Scientist: Which surface does the nanobody cover on this FxLYD domain-containing protein from Streptomycetaceae? These are the sequences.

Target: MTAGAADSGGRIPVDVTATNHGSDTADFTVAVDFQDASGNLLDATVASVDQVGAGQSKTVTVHSNRSLSGTVSVQVASALRH

Starting nanobody: QVQLVESGGGSVQAGGSLRLSCAASGSLSSFLIIGWFRQAPGKEREGVAALYIILDYVYYADSVKGRFTVSLDNAKNTVYLQMNSLKPEDTALYYCAAVNKEDYHPGRPGNPWYWGQGTQVTVSA

Here is the predicted structure of the unmutated complex.
Amino acid sequence: MTAGAADSGGRIPVDVTATNHGSDTADFTVAVDFQDASGNLLDATVASVDQVGAGQSKTVTVHSNRSLSGTVSVQVASALRH
Amino acid sequence: QVQLVESGGGSVQAGGSLRLSCAASGSLSSFLIIGWFRQAPGKEREGVAALYIILDYVYYADSVKGRFTVSLDNAKNTVYLQMNSLKPEDTALYYCAAVNKEDYHPGRPGNPWYWGQGTQVTVSA
Repeated sequence: MTAGAADSGGRIPVDVTATNHGSDTADFTVAVDFQDASGNLLDATVASVDQVGAGQSKTVTVHSNRSLSGTVSVQVASALRH
Repeated sequence: QVQLVESGGGSVQAGGSLRLSCAASGSLSSFLIIGWFRQAPGKEREGVAALYIILDYVYYADSVKGRFTVSLDNAKNTVYLQMNSLKPEDTALYYCAAVNKEDYHPGRPGNPWYWGQGTQVTVSA
């Protein structure tokens, strides 16, 4: 997962990659947290990575839902394969 | 559109408890994320607790873990924040906030948060 520089609206883009280790095509729902240096949640979003074939990886770009400044850490909080 | 109405704010002494309510205009299953943010004067709005509905996962800020609990009443379309052992540093305007499933579109910049008007919580030393 890779965070980029803030866009023109001050929102942070994040590349989320899901890898399907299963035998069937799957959809992935990924909870993404944006935290400050103290671990406080600044923003949260969900990335949907759909139609990932068996053994394949797929990347989507999502953005923070708020304008954020300062040091921002981006993390996967949880993920669901379905 | 999504409407969120907070209630339950007020003033308490340190060590006290409050329960905030957030009544949603529709089913809670229509959300990707619903939770509570707070903003103290001069600070950025920060997430206190967030429930990722489809993942059945709850985030809590480290500063509130063990003291605050999120719960749901699906029949009333209501999310609660039980706040125990309150401290003066918990003083803030508390917002209910949600991301709607129907507004989510992969690949576009950001997804809209729907925000309530906020309910004030004041904790006296």

Colleague: It lies across several strands and their neighboring loops. The strands present small and hydrophobic residues such as Ala31, Ala44 and Val46, alongside Asp33 and Asp43, while one loop carries Asn65. Numbering is sequential along each chain, with no antibody scheme. All structures and binding effects here are predictions from modelled interfaces, not measurements. Each step is compared with the reference, the best design so far.

Scientist: Is the target predicted to be bound less tightly after G110A/W113L?

Colleague: Yes, less tightly, with no reliable pose. Both mutations sit in the binder's CDR3. Gly110 only grazes the target, whereas Trp113 hydrogen-bonds to target Asp43 and rests against Ala44 and Asn65. Leucine lacks the broad ring and its NH donor, a plausible cause, though the pairing leaves that unproven.

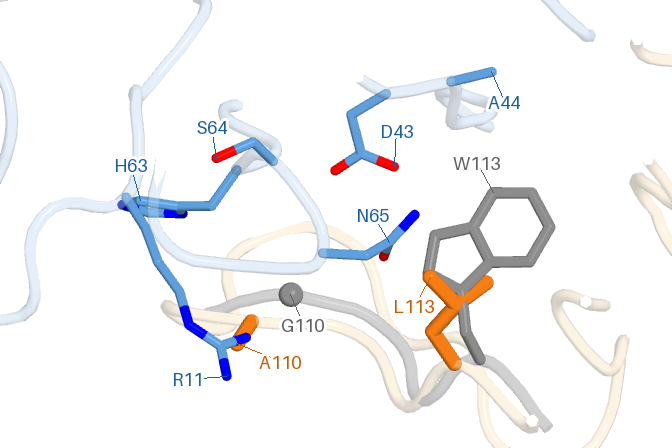
G110A/W113L near target Asp43, Ala44 and Asn65, with old side chains gray, new ones orange and target residues blue. These views use one predicted model apiece and draw its polar contacts as dashes; the text counts only contacts that most of the models share.

Scientist: Does Y59M/G110V enhance predicted binding?

Colleague: No, it is about unaltered, so the reference stays. In CDR2, Met59 gives up tyrosine's hydrogen bonds to the target backbone at Gly39 and Leu41, but lies against Asp33, Gln35 and Leu41. Val110 reaches target Arg11, while CDR3 loses contacts with His63 and Asn65. Gains and losses may cancel.

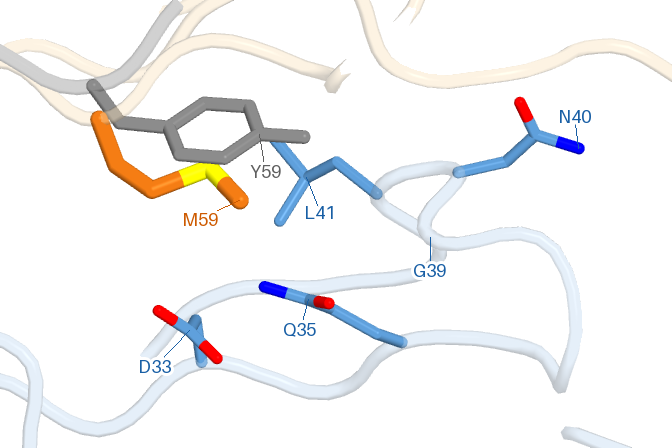
Y59M with target Asp33, Gln35, Gly39 and Leu41.

Scientist: With I33Y/G110S, would you expect a stronger or weaker binder?

Colleague: Weaker, and the model cannot place it confidently. Ile33, in CDR1, sits on target Ala44, Thr45 and Val46. Tyrosine may fit that strand poorly, although the polar serine in CDR3 could also contribute.

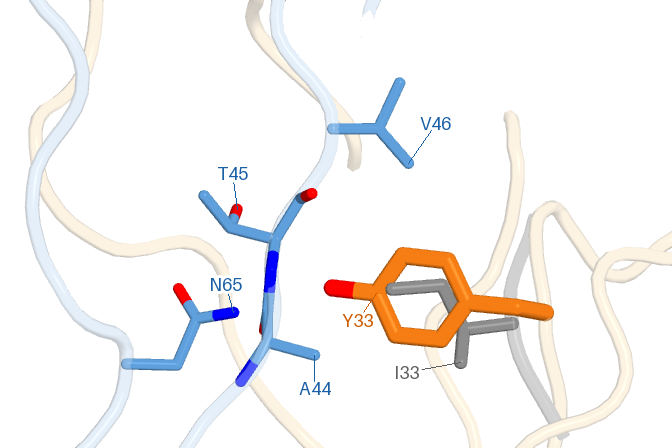
I33Y, overlaid on the reference pose, with target Ala44, Thr45 and Val46.

Scientist: After A50S, does predicted binding go down?

Colleague: Yes, it goes down, leaving no dependable pose. Ala50, in CDR2, only brushes target Leu41, so its contacts explain little. A hydroxyl may be unwelcome beside that leucine or within the nanobody itself.

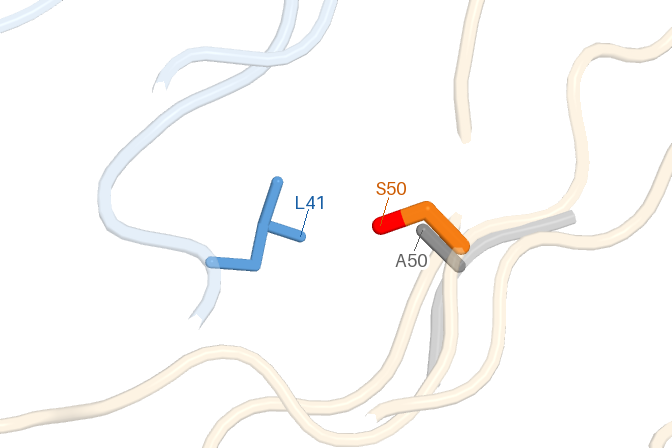
A50S beside target Leu41.

Scientist: Will the modelled grip be looser after L55I/N111Q?

Colleague: No, tighter, and this becomes the reference. In CDR2, Ile55 keeps leucine's largely hydrophobic patch of target Thr29, Ala31, Ser78, Ala79 and Leu80, and adds Val30. In CDR3, Gln111 preserves the backbone hydrogen bond to target Asn65. Binder Tyr52 gains a bond to Val32's backbone, and Tyr59 trades its Leu41 bond for one to Gln35. Isoleucine's branching may fit better, but neither mutation can take sole credit.

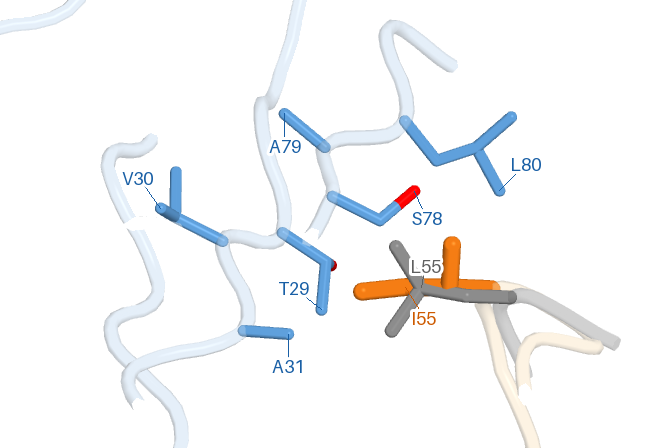
L55I with target Thr29, Val30, Ala31, Ser78, Ala79 and Leu80.

Scientist: Does I33T/R108N improve binding in the model?

Colleague: No, it reduces binding sharply, and no pose is convincing. Arg108, in CDR3, hardly reaches target His63, so I suspect position 33 more. Threonine keeps isoleucine's branching but offers less hydrophobic surface to the target's Ala44–Val46 stretch.

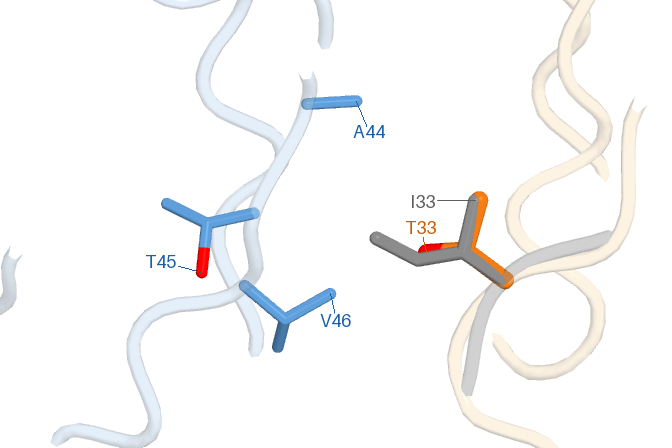
I33T, overlaid on the reference pose, with target Ala44, Thr45 and Val46.

Scientist: Would you predict L32F/I33M to be stronger or weaker?

Colleague: Much weaker, without a trustworthy pose. Binder Leu32 and Ile33, neighbors in CDR1, both touch target Val46. Both replacements are hydrophobic, which suggests that shape matters too, at one or both positions.

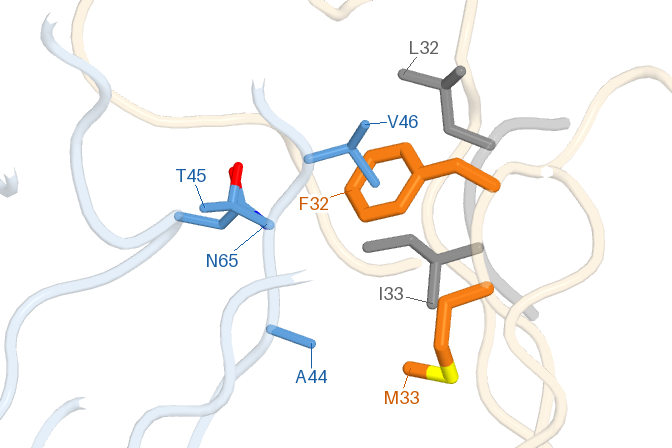
L32F/I33M with target Ala44, Thr45, Val46 and Asn65.

Scientist: Does predicted binding fall after Y57M/W113N?

Colleague: Yes, steeply, and the placement becomes uncertain. Tyr57, in CDR2, covers target Ala77 and Ser78, while Trp113 bonds to Asp43 and covers Ala44, Asn65 and Arg66. Asparagine can donate a hydrogen bond but has little of tryptophan's reach or surface. Losing either aromatic ring could be responsible.

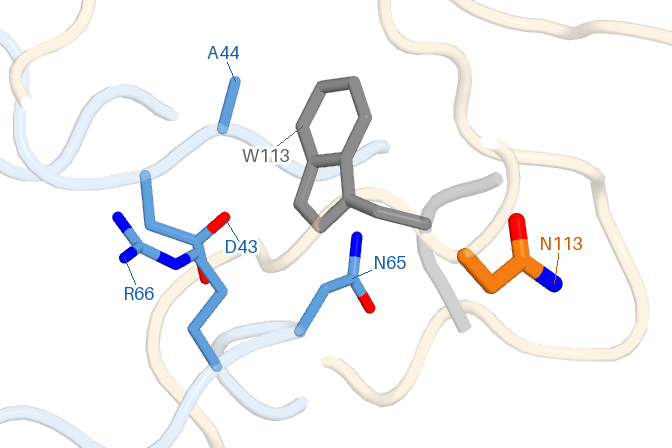
W113N, overlaid on the reference pose, with target Asp43, Ala44, Asn65 and Arg66.

Scientist: Should we expect the target to be held less tightly after G110F/Q111M?

Colleague: No, about equally tightly, and the reference stands. Phe110 leans on target Arg11, and Met111 keeps the Asn65 bond, which uses the binder's backbone. Binder Pro109 engages His63, but CDR2 loses its bonds to Val32 and Gln35. CDR3 apparently has room for bulk here, without net benefit.

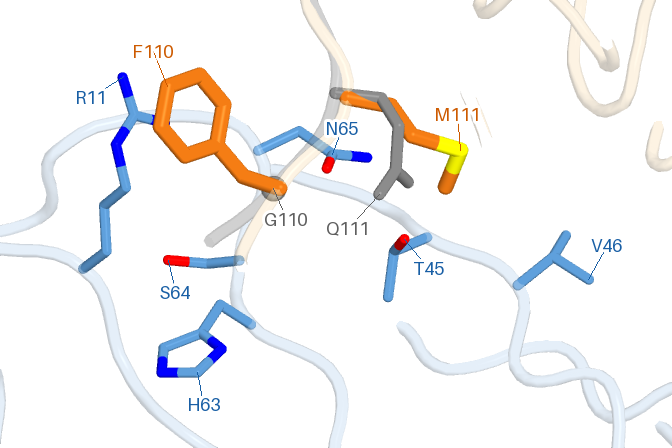
G110F/Q111M with target Arg11, His63, Ser64 and Asn65.

Scientist: Does I55V/V99H enhance computed binding?

Colleague: No, it reduces it greatly, with no credible pose. Valine is a carbon shorter than Ile55 and may underfill the target patch around Ala31 and Leu80. Val99, in CDR3, only skims target Asn65, but a larger, polar histidine could disturb that loop. The effects cannot be separated.

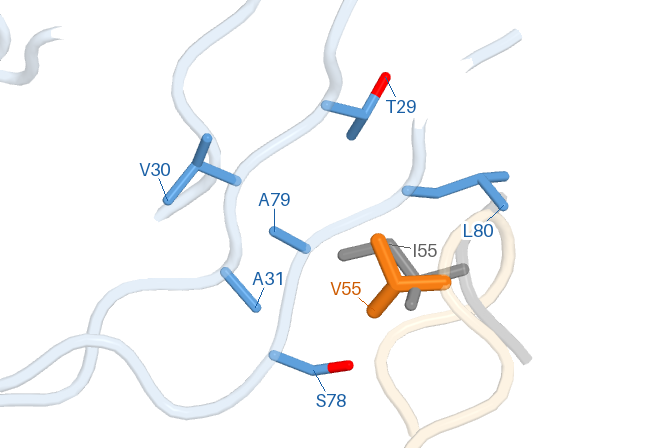
I55V with target Thr29, Val30, Ala31, Ser78, Ala79 and Leu80.

Scientist: If P109I/Q111L were made, would the prediction be stronger or weaker?

Colleague: Stronger, and both mutations enter the reference. Ile109 settles against target His63, which proline only grazes in the previous reference. Leu111 retains the backbone bond to Asn65 and adds packing against it. Even polar target residues offer surfaces for nonpolar side chains, which probably explains the gain.

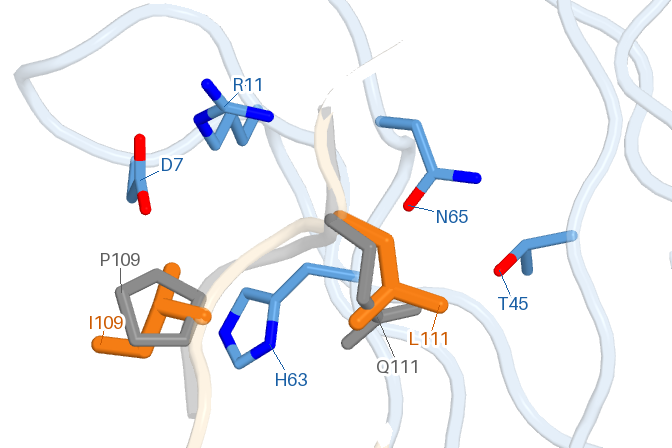
P109I/Q111L with target Arg11, Thr45, His63 and Asn65.

Scientist: After G110D, does modelled binding drop?

Colleague: Yes, it drops a long way, and no pose is reliable. Gly110 lies loosely by target Arg11, His63, Ser64 and Asn65. Since variants carrying valine or phenylalanine hold level, size alone is an unlikely cause. Shielding a negative charge from water may cost more than nearby Arg11 repays.

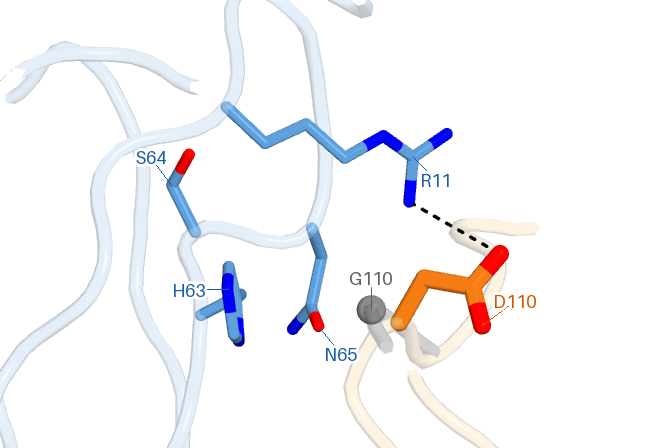
G110D with target Arg11, His63, Ser64 and Asn65.

Scientist: Is a looser hold predicted after I109G/L111N?

Colleague: Yes, far looser. Gly109 scarcely meets target His63, and Asn111 keeps the backbone bond to Asn65 but loses leucine's packing. That fits a role for nonpolar contact here, and glycine may also make CDR3 floppier.

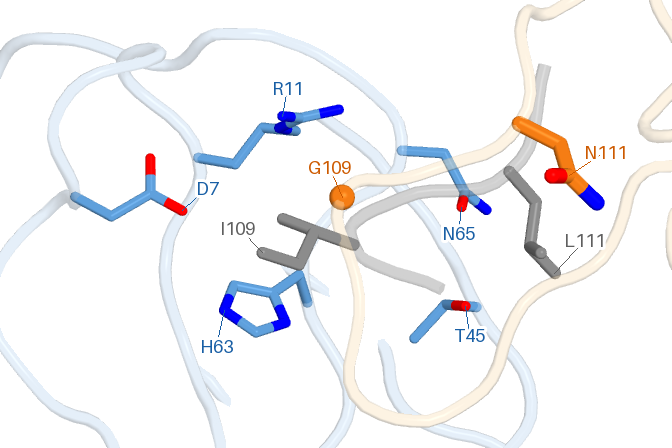
I109G/L111N with target Arg11, Thr45, His63 and Asn65.

Scientist: Does Y59S strengthen predicted binding?

Colleague: Yes, it enhances it greatly, giving a new reference. Ser59 gives up tyrosine's contacts with target Gln35 and Leu41 and hydrogen-bonds to Asp33, as does binder Tyr52. In the framework, Phe37 now meets target Arg66, and Asp62 forms a backbone-to-backbone bond with Gly39. The small side chain seems to let the nanobody seat more closely while giving the aspartate a donor.

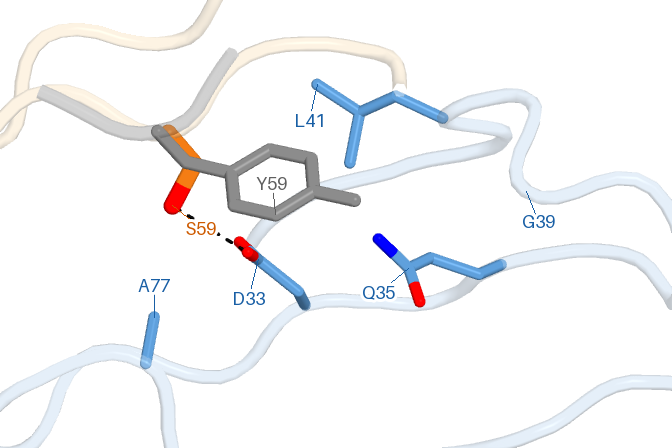
Y59S with target Asp33, Gln35, Gly39 and Leu41.

Scientist: Would you expect I33F/S59M to make a stronger or weaker binder?

Colleague: Far weaker, with no settled pose. Methionine cannot replace serine's hydrogen bond to target Asp33, and phenylalanine may crowd the Ala44–Val46 strand where binder Ile33 fits. Either could account for it.

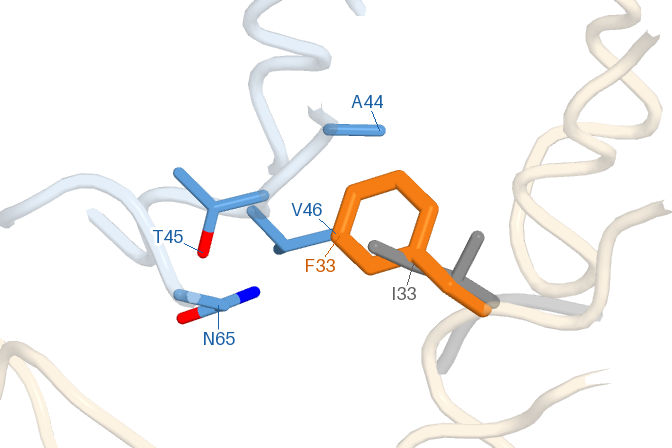
I33F, overlaid on the reference pose, with target Ala44, Thr45, Val46 and Asn65.

Scientist: With L111N alone, does predicted binding go down?

Colleague: Yes, it goes down. Asn111 keeps the backbone bond and adds a side-chain hydrogen bond to target Asn65, yet loses the packing there. Binder Ile109 picks up Arg11, while Leu32 leaves Val46. Leucine's nonpolar contact appears to be worth more than an extra bond that must compete with water.

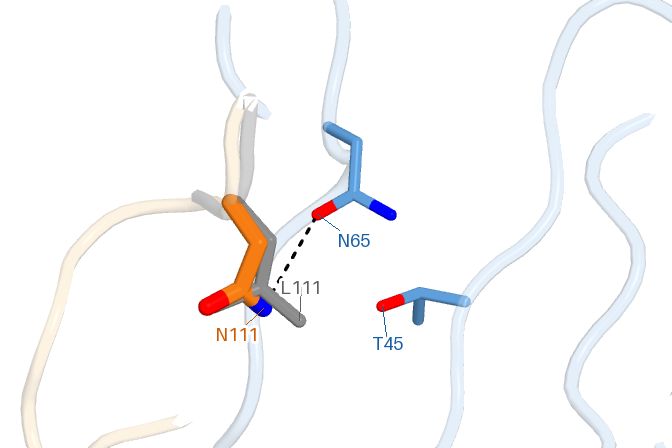
L111N with target Thr45 and Asn65.

Scientist: Will the target be bound less tightly in the model after Y52F/S59Y?

Colleague: Yes, much less tightly. In CDR2, Phe52 still covers target Ala31, Ala44 and Val46, but without the hydroxyl it loses the bonds to Asp33 and Val32's backbone. Tyr59 bonds to Gln35 instead of Asp33, and the framework bond to Gly39 disappears. Stripping Asp33 of these partners probably hurts, although reversing Y59S could explain much of the loss by itself.

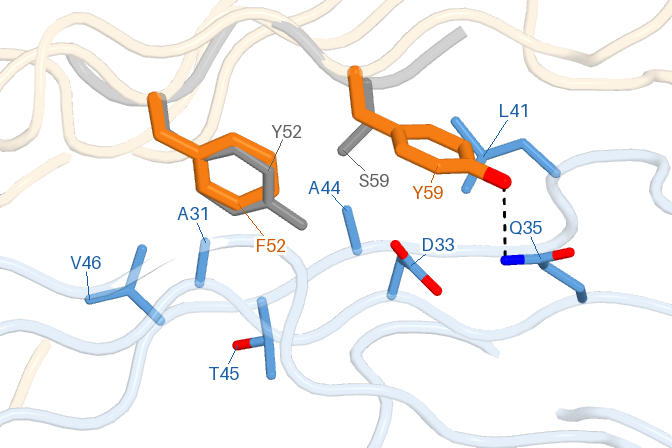
Y52F/S59Y with target Ala31, Asp33, Gln35, Leu41, Ala44 and Val46.

Scientist: Is I54A/Y104I predicted to enhance binding?

Colleague: No, it reduces binding. In CDR2, Ala54 loses isoleucine's contact with target Thr29 and only brushes Leu80. In CDR3, Tyr104 rests on target Ser48 and bonds to its backbone, whereas Ile104 finds no lasting contact. Binder Leu111 and Trp113 also lose some packing. Both mutations plausibly contribute.

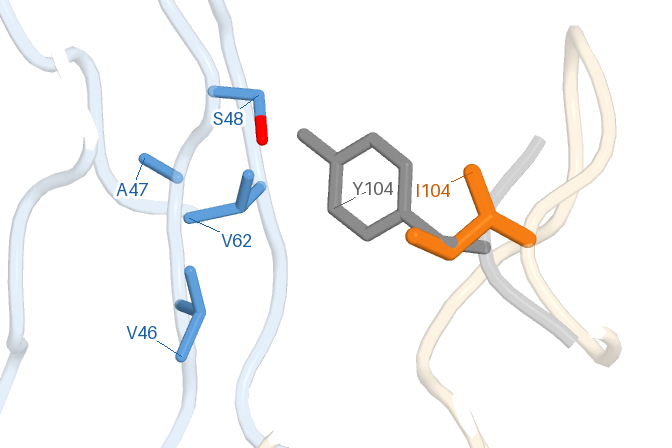
Y104I with target Val46, Ala47, Ser48 and Val62.

Scientist: Which design comes out best overall?

Colleague: The one carrying L55I/Y59S/P109I/N111L, with position 111 changed by way of glutamine. It is predicted to bind far better than the start, with a confidently modelled interface.

Its sequence: QVQLVESGGGSVQAGGSLRLSCAASGSLSSFLIIGWFRQAPGKEREGVAALYIIIDYVSYADSVKGRFTVSLDNAKNTVYLQMNSLKPEDTALYYCAAVNKEDYHPGRIGLPWYWGQGTQVTVSA

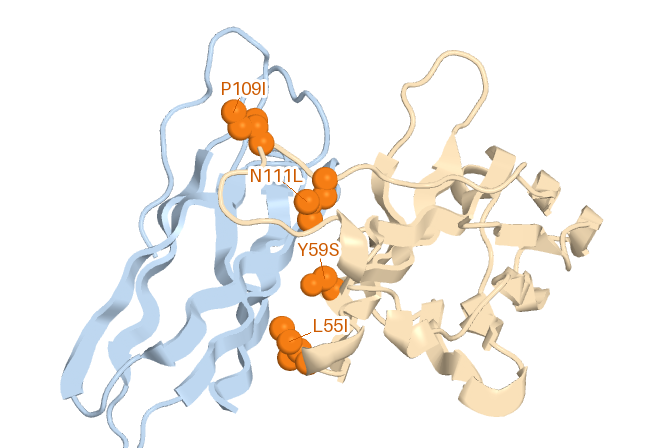
The whole final complex, with the target pale blue, the binder pale orange and side chains that differ from the start as orange spheres.

Scientist: What does this target want from a binder?

Colleague: The predictions favor hydrogen-bond donors at its aspartates, surrounded by well-fitted hydrophobic side chains. Target Asp33 is served by binder Tyr52 and a small Ser59, the clearest single gain, and Asp43 by Trp113. Binder Leu32 and Ile33 suit the strand around Val46, Ile55 suits the patch around Ala31 and Leu80, and Ile109 and Leu111 suit His63 and Asn65. Ile54, Tyr57 and Tyr104 add contacts at the edges, while framework Gly47 and Asp62 bond to the target's backbone.

On the binder, the predictions argue against serine at 50, tyrosine at 59, aspartate at 110 and asparagine at 111, each isolated by a single mutation. They also discourage replacing Ile33 or Trp113, shortening Ile55 or removing Tyr52's hydroxyl, though that evidence comes only from paired mutations.